# Redesigning an antibody Fv against the small ribosomal subunit protein bS16 of *Mesomycoplasma hyopneumoniae*

Target, whose residues carry no prefix below: MVRIRLQRMGSKFNPFYKIVVADARAPRDGRFIEALGYYNPQQKFAKVNLEKTYRWLHIGAQVTQTVRNIFSKKGVFKNFLEQKSSRA

Starting antibody Fv, with H: for the heavy chain and L: for the light, each numbered sequentially: VH: QVQLQESGPGLVKPSETLSLTCTVSGYSISSVNSWNWIRQPFGKGLEWMGYIGYLDDTSFNPSLKNRVTISRDTSKNQFSLKLSSVTAADTAVYYCARDFNNDILGYWGQGTTVTVSS VL: DIQMTQSPSSLSASVGDRVTITCRASQDVNGFLNWYQQKPGKAPKLLIYYASRLQSGVPSRFSGSGSGTDYTFTISSLQPEDIATYFCQQDVNLPFTFGGGTKLEIK

The structures and the changes in binding described here are both computed: each mutant was judged by how a structure prediction model rated its interface, and nothing was measured.

## 1. H:D57S + L:V92I

The first mutant joined a swap in CDR-H2 to one in CDR-L3. H:D57 had no steady contact with the target, while L:V92 rested against the aromatic ring of Y38. Serine removed a negative charge, and isoleucine made a greasy side chain slightly larger.

The pair is predicted to be strongly deleterious, so the starting design remained the best design so far. Neither new residue could be placed reliably against the target. The contacts therefore don't show why the mutant fell so far, or which swap was responsible.

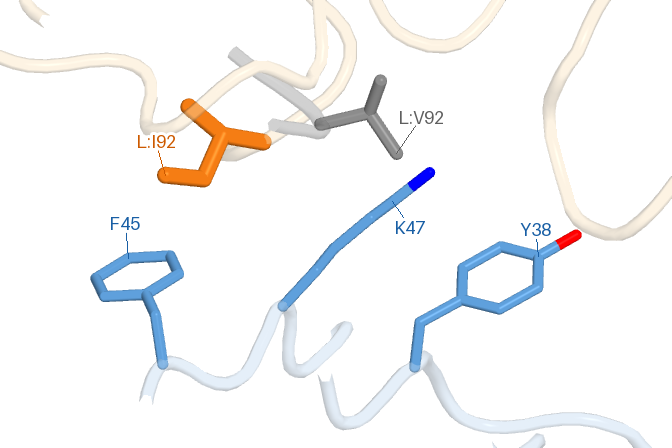
Close-up of L:V92I near target residues Y38, F45 and K47, with the old side chain gray, the new one orange and the target's residues blue. Dashes in these pictures mark polar contacts in a single prediction; the text counts only contacts that most of the models share.

## 2. L:D91N + L:N93G

Both swaps fell in CDR-L3. L:D91 lay against K47 and formed a salt bridge with it; L:N93 made only faint contact with N40, Q43 and F45. Asparagine is close to aspartate in size but has no charge, and glycine has no side chain at all.

This mutant is expected to hurt binding badly, and it was not kept. L:N91 still lay against K47 and gained a hydrogen bond to it through its own backbone, but the salt bridge was gone. H:D103 formed a new one with K47, which evidently did not make up the difference. Losing the negative charge at L:91 is a likely cause, although L:N93G may have contributed.

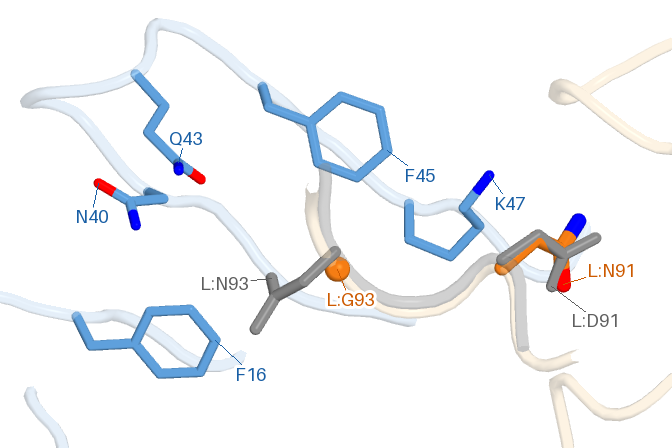
Close-up of L:D91N and L:N93G with target residues F16, N40, Q43, F45 and K47.

## 3. H:L55E + L:F32W

H:L55, in CDR-H2, was only lightly in touch with K73. L:F32, in CDR-L1, was in contact with Y38 and K47. The mutant placed an acid near the lysine and a larger aromatic ring in the light chain.

Its computed effect was neutral, so the best design so far stayed as it was. H:E55 did form a salt bridge with K73, and L:W32 reached K47, V48 and N49 but left Y38. Elsewhere, H:Y54 lost its hydrogen bond to the backbone of S72 and its contact with G75. New contacts and lost ones may simply have offset each other.

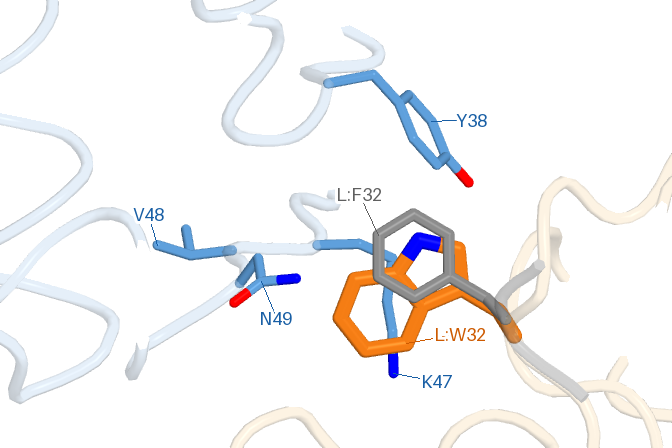
Close-up of L:F32W with target residues Y38, K47, V48 and N49.

## 4. H:V32W

This single swap in CDR-H1 replaced a small greasy residue with the largest aromatic one. H:V32 had nestled against G75, K78 and N79, on a helix of the target and the loop beside it.

Tryptophan is computed to be unfavorable here, and valine was retained. The new side chain still met K78 and N79 but no longer G75, while H:D103 gained contact with F45. The extra bulk may have suited this spot less well than compact valine.

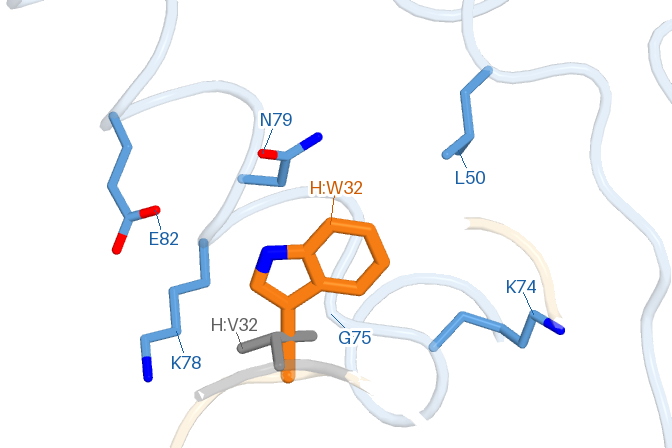
Close-up of H:V32W with target residues L50, K74, G75, K78, N79 and E82.

## 5. L:V92I

Here the isoleucine from the first mutant was tried by itself. In the best design so far, L:V92 sat against Y38 in CDR-L3.

Alone, the swap is predicted to be beneficial, and this mutant became the best design so far. L:I92 kept the contact with Y38. L:F32 now also reached G37, and L:Y50 gained a side-chain hydrogen bond to the backbone of V48, while H:Y54 lost touch with G75. A slightly larger greasy side chain probably covers the tyrosine ring better. The result also suggests that the first mutant's failure came from H:D57S or from the combination, not from isoleucine alone.

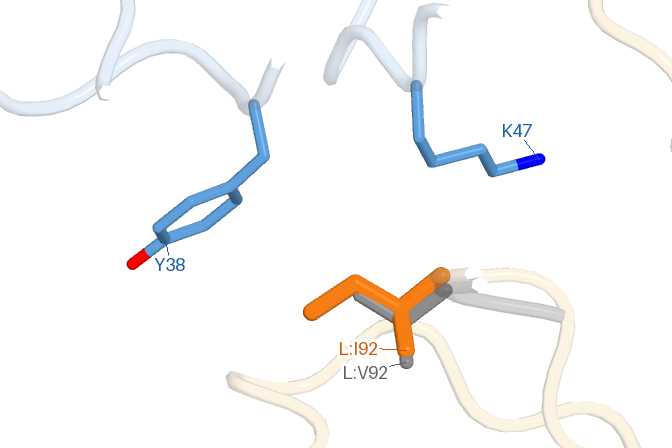
Close-up of L:V92I with target residues Y38 and K47.

## 6. L:D91E + L:I92V

One swap lengthened the acid at L:91, which held K47 by contact and salt bridge. The other returned L:92, in contact with Y38, to valine.

Together they are expected to hurt strongly, and neither was carried forward. On paper little changed: L:E91 kept its salt bridge with K47, and L:V92 still touched Y38. L:Y50 did lose its hydrogen bond to the backbone of V48. Going back to valine alone would only undo the previous gain, so the larger drop hints that glutamate's extra length is poorly tolerated, even with its charge still paired.

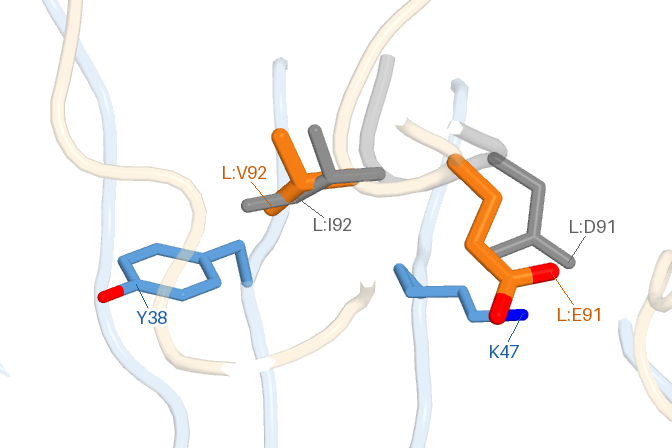
Close-up of L:D91E and L:I92V with target residues Y38 and K47.

## 7. L:D91W

The same position was then tested alone with a bulky, uncharged aromatic. L:D91 was still bound to K47 through its salt bridge and direct contact.

The swap is computed to be highly unfavorable, and aspartate stayed. The model could not settle tryptophan into a dependable position. Tryptophan cannot form a salt bridge with K47, which probably accounts for at least part of the loss.

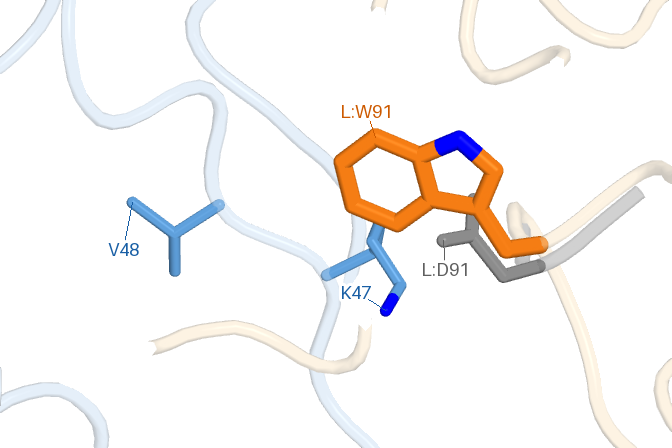
Close-up of L:D91W with target residues K47 and V48.

## 8. H:Y54F + H:N102R

H:Y54, in CDR-H2, formed side-chain hydrogen bonds to the backbone of S72 and K73. H:N102, in CDR-H3, touched K47, L50 and K74, hydrogen-bonded to K47 through its own backbone, and reached the backbone of V48 with its side chain. Phenylalanine lacks tyrosine's hydroxyl, and arginine brings a positive charge.

The mutant is predicted to be severely deleterious, and the best design so far was unchanged. Neither new side chain had a trustworthy placement. Arginine so close to K47 and K74 would be expected to meet repulsion, but the pair does not show how much each swap cost.

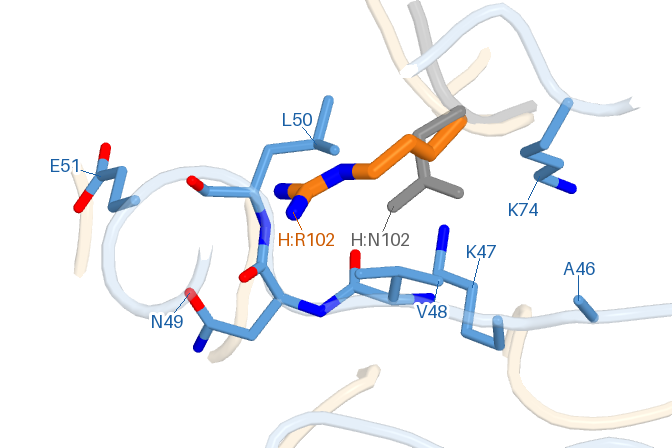
Close-up of H:N102R, laid onto the earlier design's pose, with target residues A46, K47, V48, N49, L50, E51 and K74.

## 9. L:D91E + L:L94R

Glutamate at L:91 returned, this time with arginine at L:94. The old L:D91 paired with K47, while L:L94 lay against F45 and made a backbone hydrogen bond to Q43.

A large loss is again computed for this mutant, and both swaps were dropped. Yet L:E91 kept its salt bridge, and L:R94 kept both of leucine's contacts while adding a side-chain hydrogen bond to the backbone of Q43. The listed contacts do not explain the drop, and either swap could be behind it.

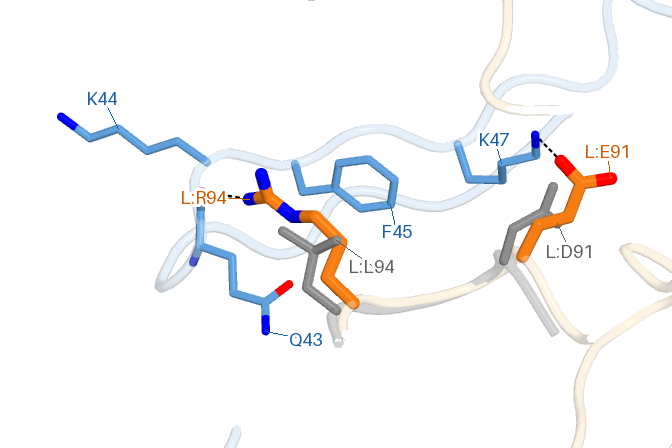
Close-up of L:L94R and L:D91E with target residues Q43, K44, F45 and K47.

## 10. H:Y54V + L:N30S

H:Y54 still hydrogen-bonded to the backbone of S72 and K73. In CDR-L1, L:N30 touched Y38 and hydrogen-bonded to it. Valine is smaller and cannot hydrogen-bond through its side chain, whereas serine remains polar.

The pair is expected to hurt, so the previous design was kept. H:V54 had no lasting contact with the target, while L:S30 preserved both of asparagine's interactions with Y38. H:D57 picked up a salt bridge with K73, but L:Y50 lost contact with N49. The missing tyrosine hydrogen bonds are the likelier cause, though the swaps were not separated.

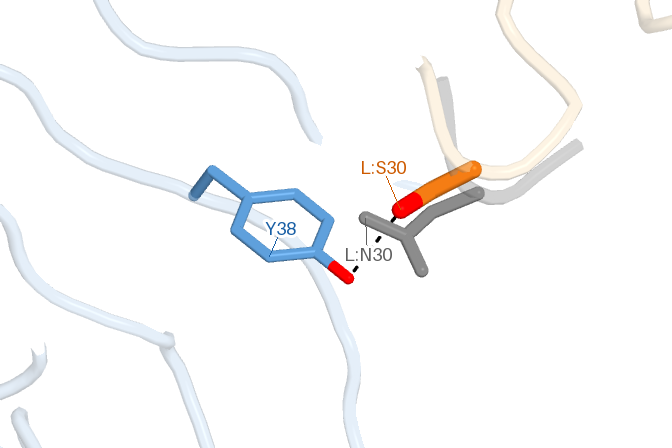
Close-up of L:N30S with target residue Y38.

## 11. H:V32R + L:F32L

H:V32 was in contact with K78. L:F32 spread across G37, Y38, K47, V48 and N49. The mutant placed a positive charge at the first position and a smaller, non-aromatic side chain at the second.

It is predicted to be strongly deleterious, and neither swap was kept. H:R32 sat close to K78, which has the same charge, and L:L32 touched only Y38 and K47. The whole pose moved, and L:Y50 lost its hydrogen bonds to the backbone of V48 and L50. Repulsion between arginine and K78 is a plausible contributor, with leucine's share unresolved.

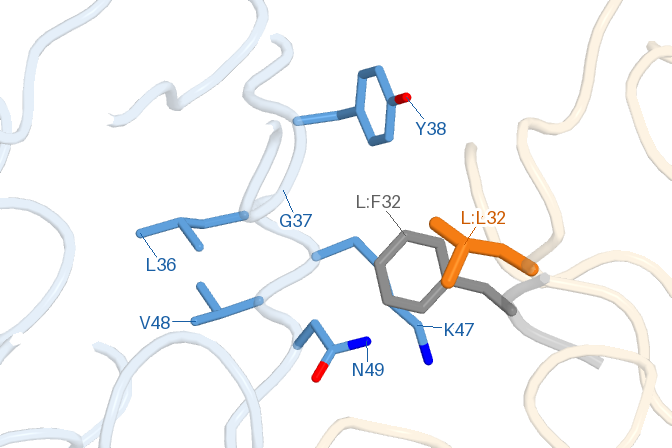
Close-up of L:F32L with target residues L36, G37, Y38, K47, V48 and N49.

## 12. H:N102D + L:N30F

H:N102 still touched K47, L50 and K74, with hydrogen bonds to K47 and to the backbone of V48. L:N30 contacted and hydrogen-bonded to Y38. One swap added a negative charge in CDR-H3, and the other put an aromatic ring in CDR-L1.

Together they are computed to be favorable, and the mutant became the best design so far. H:D102 kept its backbone hydrogen bond to K47 and formed a salt bridge with R87, though it gave up its side-chain bond to V48. L:F30 traded asparagine's hydrogen bond for contact with M9 and Y38. Acid beside basic residues and an aromatic ring beside greasy ones both make chemical sense, but the gain belongs to the pair.

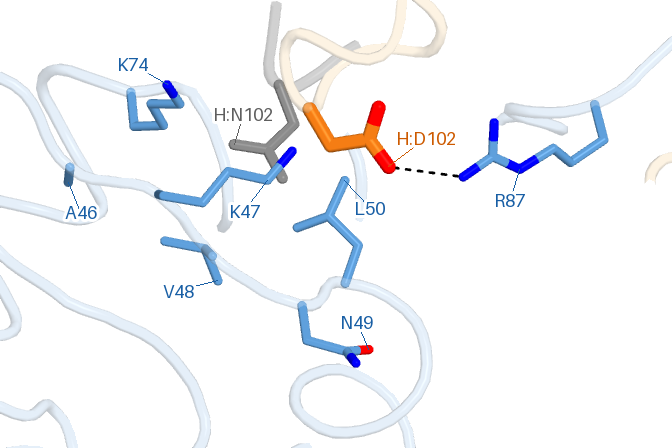
Close-up of H:N102D with target residues A46, K47, V48, N49, L50, K74 and R87.

## 13. L:F32L

This mutant tested leucine at L:32 alone. In the best design so far, L:F32 touched G37, Y38, K47 and N49.

The swap is expected to hurt badly, and phenylalanine stayed. L:L32 kept only Y38. The pose shifted as well, costing H:Y54 its hydrogen bond to the backbone of S72 and H:F100 its contacts with S86 and R87. Leucine's smaller size may explain the reduced coverage in this setting, but the shift makes its direct share of the loss uncertain.

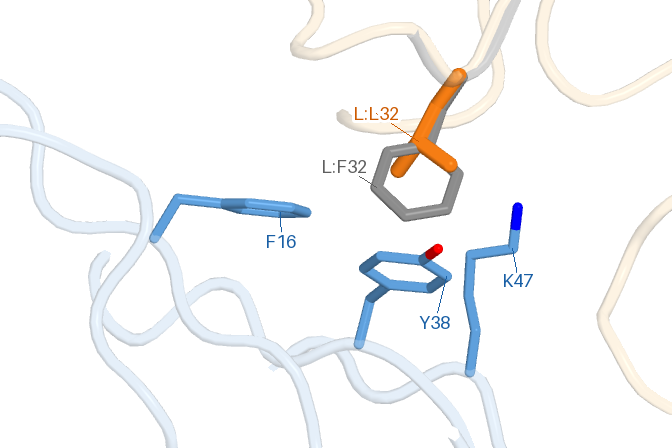
Close-up of L:F32L, with the old binder laid onto the new pose, and target residues F16, Y38 and K47.

## 14. H:N101R + L:F32L

The same leucine swap was now joined to arginine in CDR-H3. H:N101 was in contact with N79, and L:F32 again covered G37, Y38, K47 and N49.

This combination is predicted to be beneficial, and it became the best design so far. L:L32 touched Y38 and K47, L:I92 reached F16, H:Y51 met F45, and L:N93 hydrogen-bonded to N40. H:D102 lost its salt bridge with R87. H:R101 itself made only slight contact with L50, so the contacts do not reveal how it helped. Leucine had failed alone, so its value appears to depend on its partner; arginine alone was never tested.

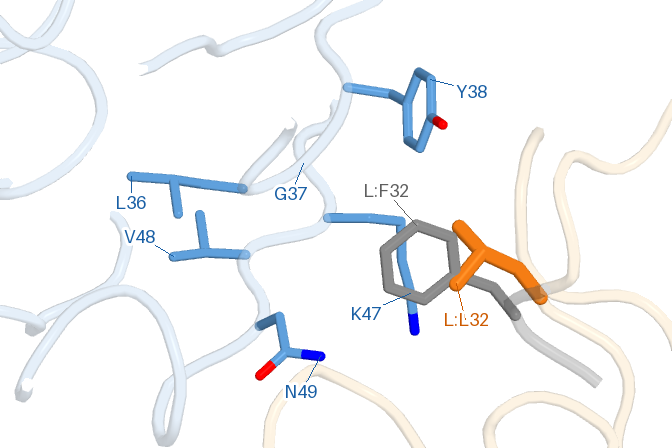
Close-up of L:F32L with target residues L36, G37, Y38, K47, V48 and N49.

## 15. H:D103N + L:L94F

H:D103, in CDR-H3, touched F45 and formed a salt bridge with K74. L:L94 lay on F45 and made a backbone hydrogen bond to Q43. The swaps removed a charge and introduced an aromatic ring.

The outcome is computed to be sharply unfavorable, and both original residues were retained. H:N103 still touched F45 but lost its salt bridge with K74. L:F94 kept leucine's contacts and added one with Q43, while H:Y51 lost F45 and L:Y50 lost N49. The missing charge opposite K74 is the more obvious suspect, though the pair leaves this open.

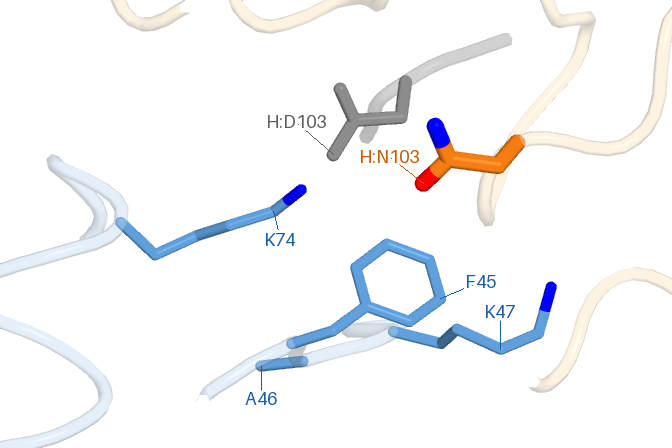
Close-up of H:D103N with target residues F45, A46, K47 and K74.

## 16. H:D102E + L:F96W

In the best design so far, H:D102 formed salt bridges with K47 and K74, touched K47 and V48, and hydrogen-bonded to K47 and to the backbone of V48. L:F96, in CDR-L3, rested on F45. The mutant lengthened the acid and enlarged the aromatic ring.

It is predicted to be deleterious, and the design was left as it stood. H:E102 kept the backbone hydrogen bond to K47 but lost both salt bridges; its side chain bonded instead to the backbone of L50. L:W96 still touched F45. The lost charge pairs probably mattered, although tryptophan's effect was not isolated.

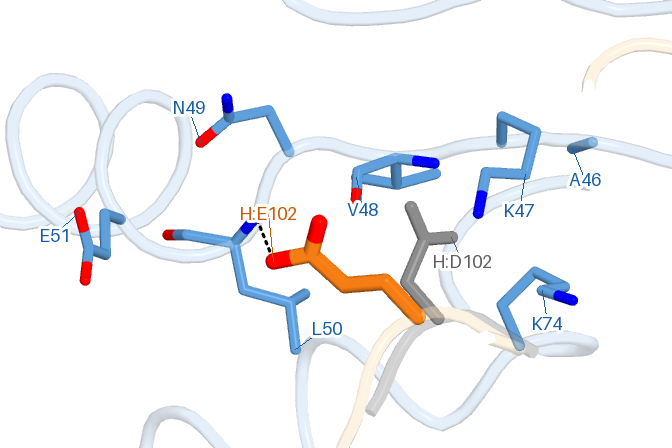
Close-up of H:D102E with target residues A46, K47, V48, N49, L50, E51 and K74.

## The overall best design

The mutant from trial 14 was the overall best, and is predicted to bind far better than the starting design. It carried H:N101R, H:N102D, L:N30F, L:F32L and L:V92I.

Final design: VH: QVQLQESGPGLVKPSETLSLTCTVSGYSISSVNSWNWIRQPFGKGLEWMGYIGYLDDTSFNPSLKNRVTISRDTSKNQFSLKLSSVTAADTAVYYCARDFRDDILGYWGQGTTVTVSS VL: DIQMTQSPSSLSASVGDRVTITCRASQDVFGLLNWYQQKPGKAPKLLIYYASRLQSGVPSRFSGSGSGTDYTFTISSLQPEDIATYFCQQDINLPFTFGGGTKLEIK

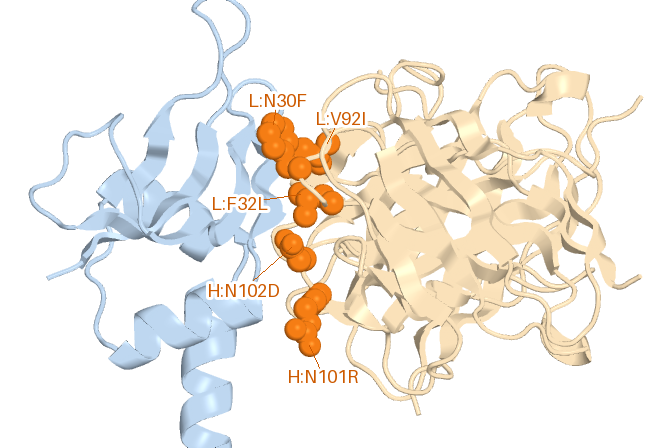
The whole final complex, with the target pale blue, the binder pale orange and the side chains that differ from the start shown as orange spheres.

## What this target wants from a binder

The predictions favor short acids facing the target's lysines. L:D91 pairs with K47, H:D102 with K47 and K74, and H:D103 with K74. At L:91, asparagine, glutamate and tryptophan all came with large losses, but only tryptophan was tested alone. The evidence for aspartate at H:102 and H:103 comes entirely from paired swaps.

Around M9, F16 and Y38, they favor greasy side chains. Isoleucine at L:92 has the clearest support, having helped alone. Phenylalanine at L:30 arrived in a winning pair, and leucine at L:32 helped only alongside H:N101R. F45 is covered by L:L94 and L:F96, whose replacements appeared only in losing pairs.

On the heavy chain, compact H:V32 suits the surface near G75 and K78 better than tryptophan, while H:Y54 is worth keeping for its hydrogen bond to the backbone of S72.

The main things to avoid are losing negative charge opposite K47 or K74, and placing positive charge near the lysines at H:32 or H:102. H:R101 shows that arginine is not excluded everywhere. Contacts alone are an incomplete guide: glutamate at L:91 kept its salt bridge in two mutants that were still predicted to be much worse.